Engineer: The target is the tail terminator: MSDVRVVGDPVPPVKAYLAAFWGARVRIADEVPDDWHVETDVPLIVVDDDGGPIDWPVKSDPLVRCGIYANGKQTAKNLRRITMGALLAEPIPGIAHIQRTGIGYVDARDPDTGADIASFTVTATVRTEVITV

The starting minibinder is: NKKEEKKALAELDKMFKKLMNLMNKLDDPDDDDVDKLEKENKKLEKKLKAMKGEGEVASFMKIVKVMIKIVGRMVEEKKQ

Predicted starting complex, target first:
């Protein structure tokens, strides 16, 4: 039996937190689902890990990107504002903390779905994990 | 108590939609009477404070509470 130390994954904890916050009012995923339709479905938040510095063997500081897909630019921007506020409001289980710097706002349109996208990034500090192999 | 839960969720949905509209108006540099929008936000805050709920209602109340705080910040930024 041996233990292996690995870099923590910020995406599952952030997804779980946002799913608990939004409930059925916003769909949370790590990619755009094939069955999501901008005109008929609740808005969508896609959570990605854009990487970041690793302070081995203690922690890493990945840049977590949240893209809000909605029907309407203003709706997407409003939901971005609310979602970022929720992430910064309280501790997230599995995340050591969210740094309040390095916030990157990007507005776009997704030609595949027709959605307006409003995204932001936050730096999440996660500890390394030990797994048994 | 499904009936009371449904009524509370419907009320919170109305408040959510009003807050989205307030955010839109505050974001528009040409379309604002900031004092009017502030009064509407404070009225919604009073209404939320008078509400009680558990489970899904409490979760939705948390969303509305965050939105009220965001609108309050937007009002203060516009007043400068």
């Amino acid at each position: 039996m041996s233990d292996v130390r690995v870099v923590g994954d910020p995406v599952p904890p952030v997804k779980a937190y946002l799913a608990a916050f939004w409930g059925a009012r916003v769909r949370i995923a790590d990619e755009v689902p094939d069955d999501w339709h901008v005109e008929t479905d609740v808005p969508l938040i896609v959570v990605d890990d854009d990487g970041g510095p690793i302070d081995w063997p203690v922690k890493s500081d990945p840049l977590v990107r949240c893209g809000i897909y909605a029907n309407g630019k203003q709706t997407a921007k409003n939901l971005r504002r609310i979602t970022m506020g929720a992430l910064l409001a309280e501790p997230i289980p599995g995340i050591a903390h969210i740094q309040r710097t390095g916030i990157g706002y990007v507005d776009a349109r997704d030609p595949d779905t027709g959605a307006d996208i409003a995204s932001f990034t936050v730096t999440a500090t996660v500890r390394t994990e030990v797994i048994t192999v | 108590n499904k009936k009371e839960e449904k009524k509370a969720l419907a009320e919170l949905d109305k408040m959510f939609k009003k807050l989205m509209n307030l955010m839109n108006k505050l974001d528009d540099p040409d379309d604002d009477d900031v004092d009017k929008l502030e009064k509407e936000n404070k009225k919604l805050e009073k209404k939320l404070k008078a509400m009680k709920g558990e489970g899904e209602v409490a979760s939705f109340m948390k969303i509305v509470k965050v939105m009220i705080k965001i609108v309050g910040r937007m009002v203060e930024e516009k007043k400068q």

Analyst: All structures and changes in binding here are computed predictions, not laboratory measurements.

Engineer: What does F16I do in the binder's first helix?

Analyst: F16 only grazes the target's W22 and L79. Predicted affinity falls sharply, and the variant cannot be placed reliably on the target. Such light contacts hardly explain this; the ring may support the binder's own fold.

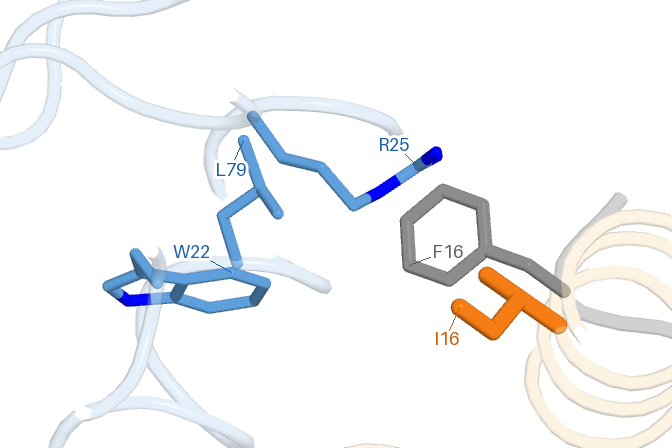
F16I near W22, R25 and L79, with the old side chain gray, the new one orange and target residues blue. In every panel, a dashed line is a polar contact in that particular model; a bond that most other predictions lack is treated as absent in the text.

Engineer: How about D33N, in a binder loop?

Analyst: D33 has no lasting contact with the target. Predicted affinity rises, making this the best design so far. N33 makes no lasting contact either, so the contacts do not explain why removing this negative charge helps.

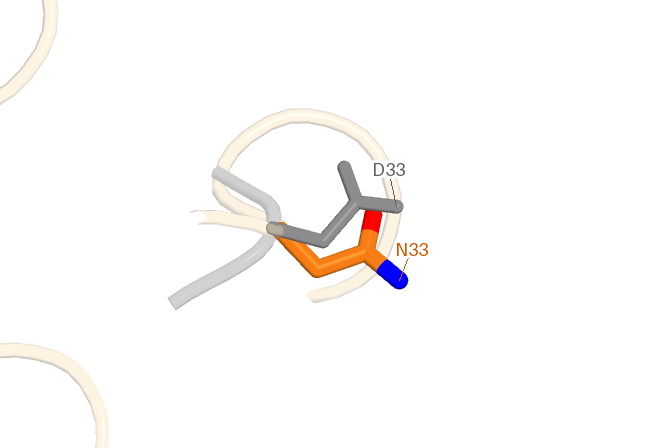
D33N, with no target residue close enough to show.

Engineer: With N33 carried forward, what about K43E in the second helix?

Analyst: K43 has no steady partner on the target. The variant is expected to be a weaker binder, so lysine stays. E43 also lacks a partner; the charge reversal might act through the binder's stability or overall charge.

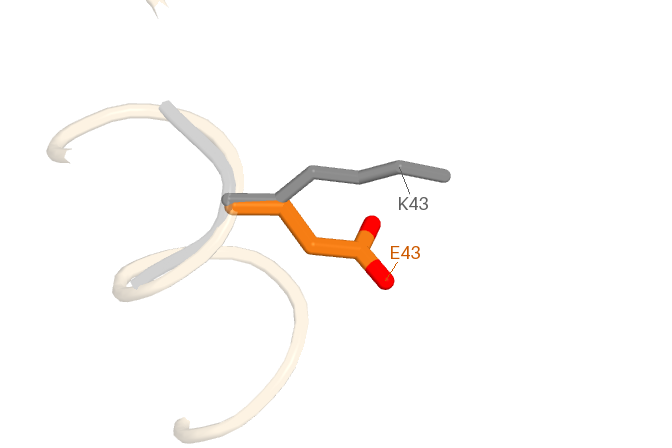
K43E, with no target residue nearby.

Engineer: And M20R, in the first helix?

Analyst: M20 rests against the target's T75 and N78. Predicted affinity decreases greatly, and no dependable bound arrangement emerges. A charged group is probably hard to accommodate where the nonpolar methionine fits.

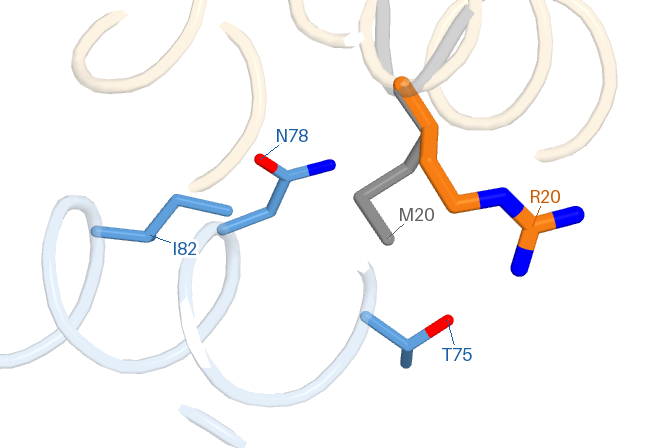
M20R overlaid on the earlier design's pose, beside target T75, N78 and I82.

Engineer: What happens with V66Y in the third helix?

Analyst: V66 nestles against the target's F21 and I82. This variant is expected to be a much weaker binder, and its position on the target is uncertain. Tyrosine is likely too large for this hydrophobic spot.

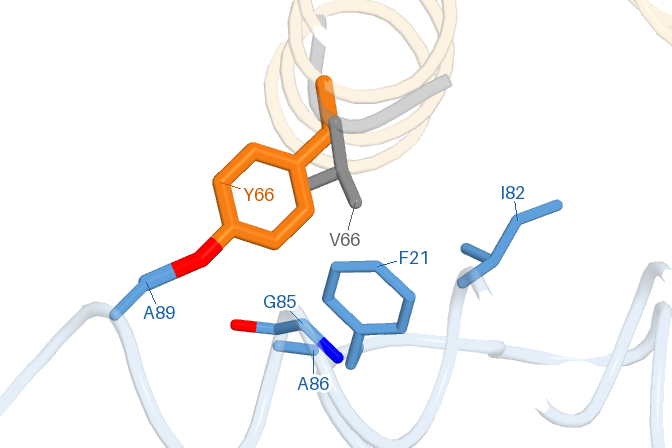
V66Y among target F21, I82, G85, A86 and A89.

Engineer: One turn along that helix, how does I70V fare?

Analyst: I70 lies against the target's R81 and I82. Predicted affinity increases, and this becomes the best design so far. V70 keeps only the R81 contact, while binder V66 gains target A86 and binder N24 loses its packing against target Q74. Removing one methyl group may let the helix settle more comfortably.

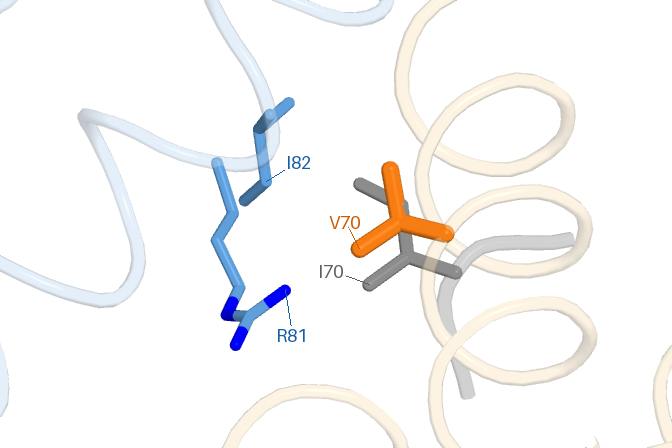
I70V beside target R81 and I82.

Engineer: Building on D33N+I70V, what does F60A do?

Analyst: F60, in the third helix, leans on the target's R25. Predicted affinity is about unchanged, so phenylalanine stays. Alanine scarcely reaches R25, but binder I63 now meets it, perhaps compensating for the ring.

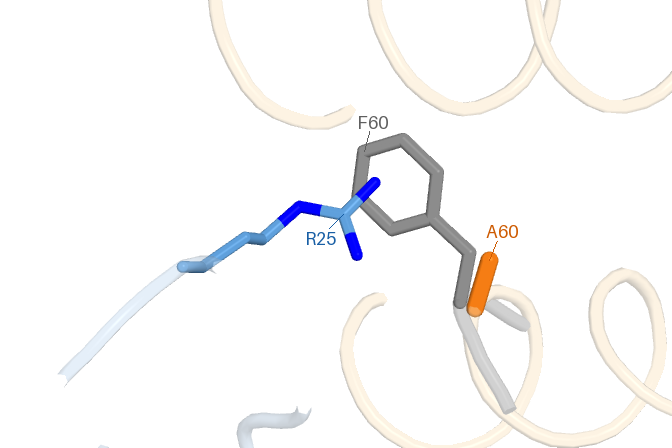
F60A beside target R25.

Engineer: And F60K, replacing that same ring against R25?

Analyst: Again predicted affinity holds level, and the replacement is not kept. K60 puts a positive charge near the target's arginine, but binder D13 gains a salt bridge to R25, and binder F16 packs against target W22 and R25. These effects may cancel.

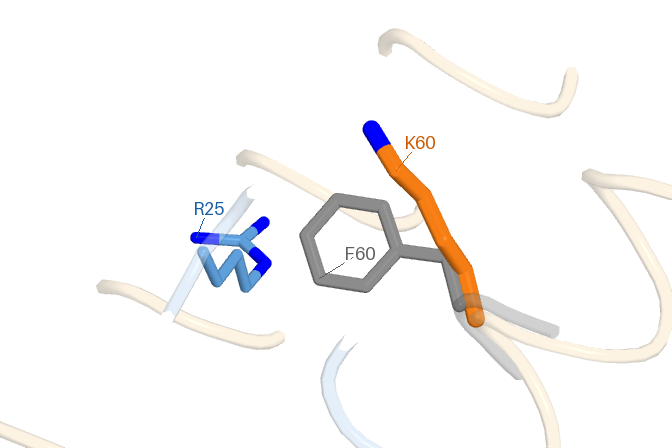
F60K beside target R25.

Engineer: What about M20H?

Analyst: In the best design so far, M20 contacts the target's N78. Predicted affinity falls steeply, with no convincing placement of the binder. Since arginine fares similarly, the site seems to prefer a flexible, nonpolar chain to either polar alternative.

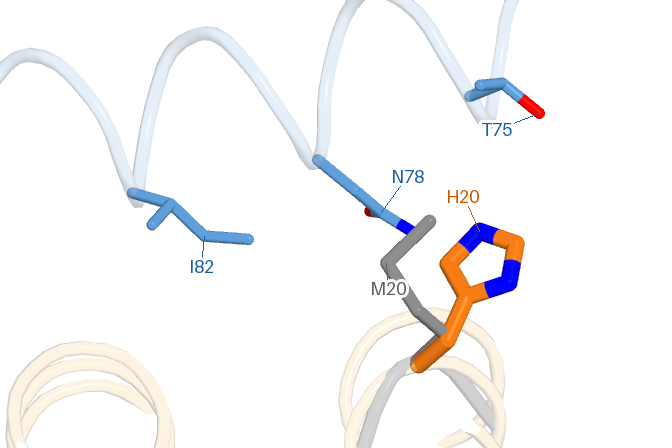
M20H overlaid on the earlier design's pose, near target T75, N78 and I82.

Engineer: How does the V66L trial turn out?

Analyst: V66 now touches the target's F21, I82, G85 and A86. The leucine variant is expected to be a far weaker binder. It retains only F21 and A86, although binder F16 and M20 gain target W22 and L79, respectively. Leucine is hydrophobic too, so size and shape probably matter here.

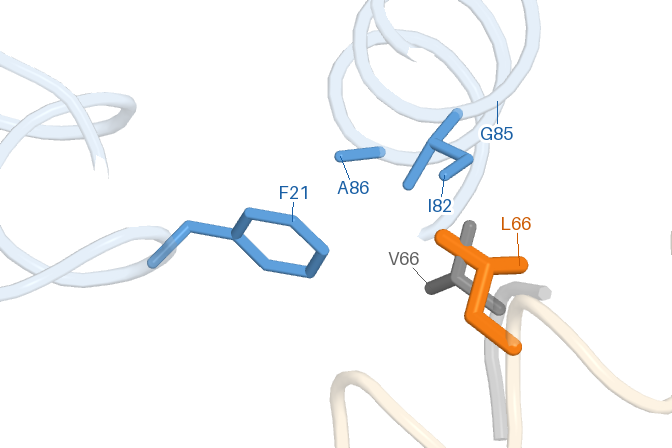
V66L among target F21, I82, G85 and A86.

Engineer: What does G72K do in the third helix?

Analyst: G72 makes no persistent target contact. The variant is expected to be a stronger binder and becomes the best design so far. K72 makes none either, though binder N24 regains its packing against target Q74. Lysine favors helices more than glycine does, so it may steady the binding helix.

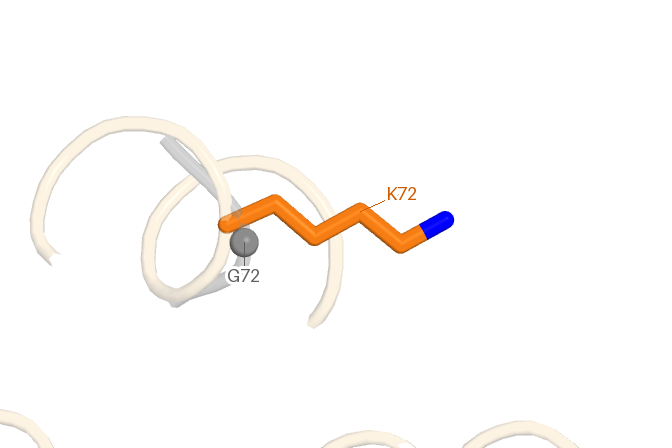
G72K, with no target residue within drawing range.

Engineer: From D33N+I70V+G72K, what about D27S in the first helix?

Analyst: D27 forms a hydrogen bond to the target's Q74 and a salt bridge with its K77. Predicted affinity decreases sharply. Serine keeps the hydrogen bond but loses the bridge. Binder M23 and M74 also lose target R81, binder N24 loses Q74, and binder R73 brings its positive charge near R81. The carboxylate probably anchors this end of the interface.

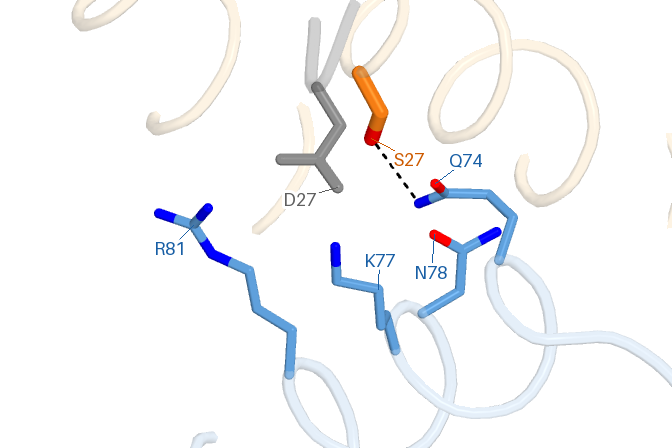
D27S near target Q74, K77, N78 and R81.

Engineer: What if V70I restores the original isoleucine?

Analyst: V70 touches just the target's R81. Predicted affinity falls, so valine stays. I70 regains target I82 while binder M23 loses it. Salt bridges shift too: binder D27 switches from K77 to R81, binder E77 loses R81, and binder E56 gains R25. Both directions of this swap suggest that isoleucine crowds its neighbors.

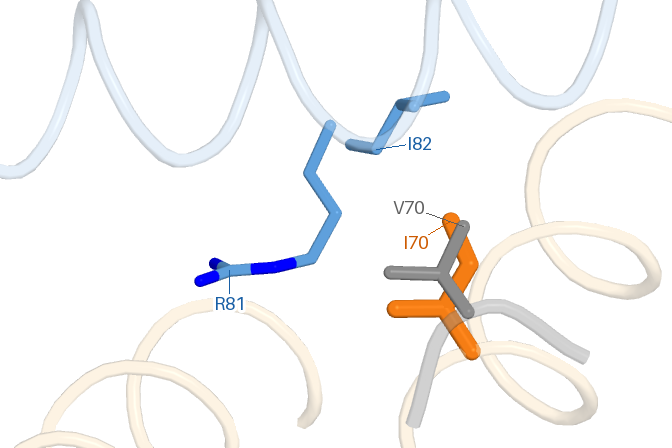
V70I beside target R81 and I82.

Engineer: How does F16I behave in the best design so far?

Analyst: Here F16 merely brushes the target's W22. Once more, predicted affinity falls a long way. I16 skims target R25, while binder M20 loses T75 and binder N24 loses Q74. This fits the idea that the ring helps position the first helix.

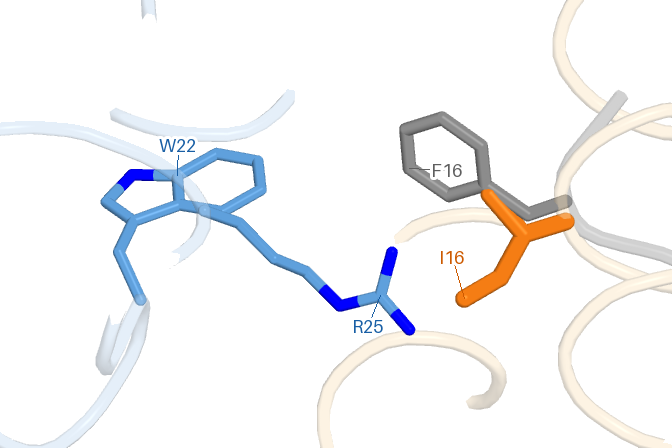
F16I near target W22 and R25.

Engineer: And F60V?

Analyst: F60 still rests on the target's R25. With valine, predicted affinity decreases. V60 hardly reaches R25, though binder D13 gains a salt bridge to it. Since alanine is tolerated in an earlier design, lost contact is an incomplete explanation; valine's branching near the backbone may suit this part of the helix poorly.

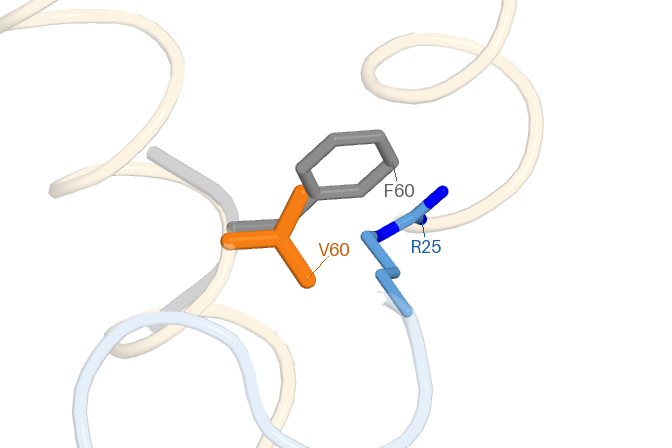
F60V beside target R25.

Engineer: What comes of I63V, also in the third helix?

Analyst: I63 sits against the target's F21 and W22. Predicted affinity stays much the same, and isoleucine is retained. Valine reaches both rings, and binder D27 gains a salt bridge to target R81. Either side chain apparently covers this aromatic patch adequately.

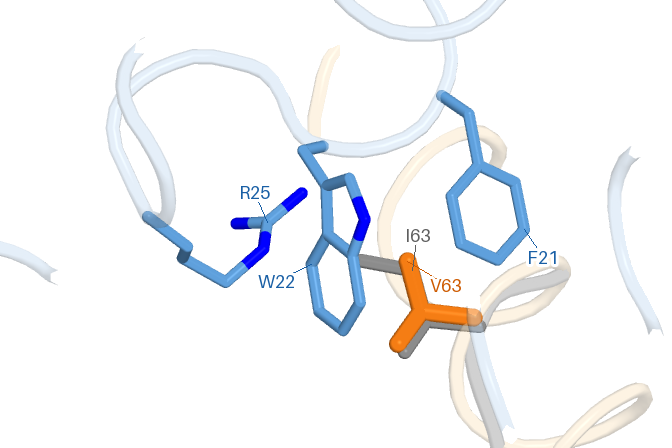
I63V near target F21, W22 and R25.

Engineer: What about F60M, exchanging the ring on target R25 for a flexible chain?

Analyst: The variant is expected to bind about equally well, so F60 remains. Methionine also lies against R25, while binder M20 loses target T75. An aromatic ring seems unnecessary here.

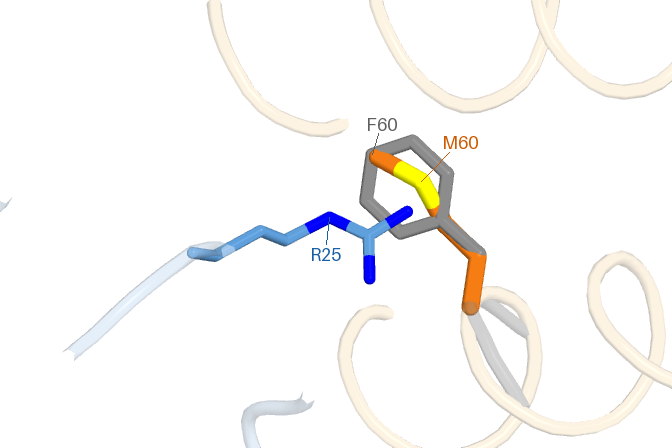
F60M beside target R25.

Engineer: And V66N?

Analyst: V66 contacts the target's F21, I82 and G85. Predicted affinity falls heavily, leaving no trustworthy bound structure. Asparagine is close to valine in size, so its polarity is the likely problem. Together with tyrosine and leucine, it suggests a site for something both small and hydrophobic.

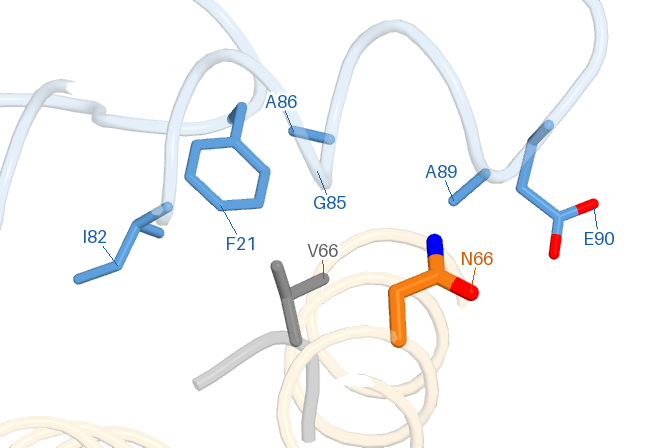
V66N among target F21, I82, G85, A86, A89 and E90.

Engineer: Which design is best overall?

Analyst: D33N+I70V+G72K, which is expected to be a much stronger binder than the starting design and has a confidently predicted interface. Its sequence is: NKKEEKKALAELDKMFKKLMNLMNKLDDPDDDNVDKLEKENKKLEKKLKAMKGEGEVASFMKIVKVMIKVVKRMVEEKKQ

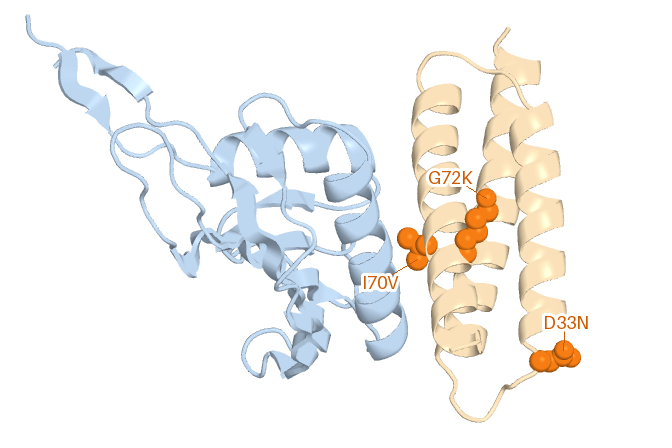
The final complex, with the target pale blue, the binder pale orange and the side chains from D33N+I70V+G72K as orange spheres.

Engineer: What does this target want from a binder?

Analyst: The predictions favor a closely fitted, nonpolar face across the binder's first and third helices. On the first, M20 and M23 together cover the target's T75, N78, R81 and I82. On the third, isoleucine or valine at 63 meets target F21 and W22, compact V66 fits against F21, I82 and G85, M67 meets I82, and V70 and M74 lie along R81.

Around that face, they favor complementary polar groups, notably an acidic binder residue 27 for target Q74 and K77. Binder N24, K62 and E77 pair with target N78, E90 and R81, respectively, although these positions, like M23, M67 and M74, go untested. The predictions also prefer F16, N33, K43 and K72 in the binder, despite little or no target contact.

Binder position 60 tolerates several side chains, but valine is disfavored. The other things to avoid are charged or polar replacements at 20, larger or polar ones at 66, isoleucine at 70, and losing the ring at 16 or the negative charge at 27.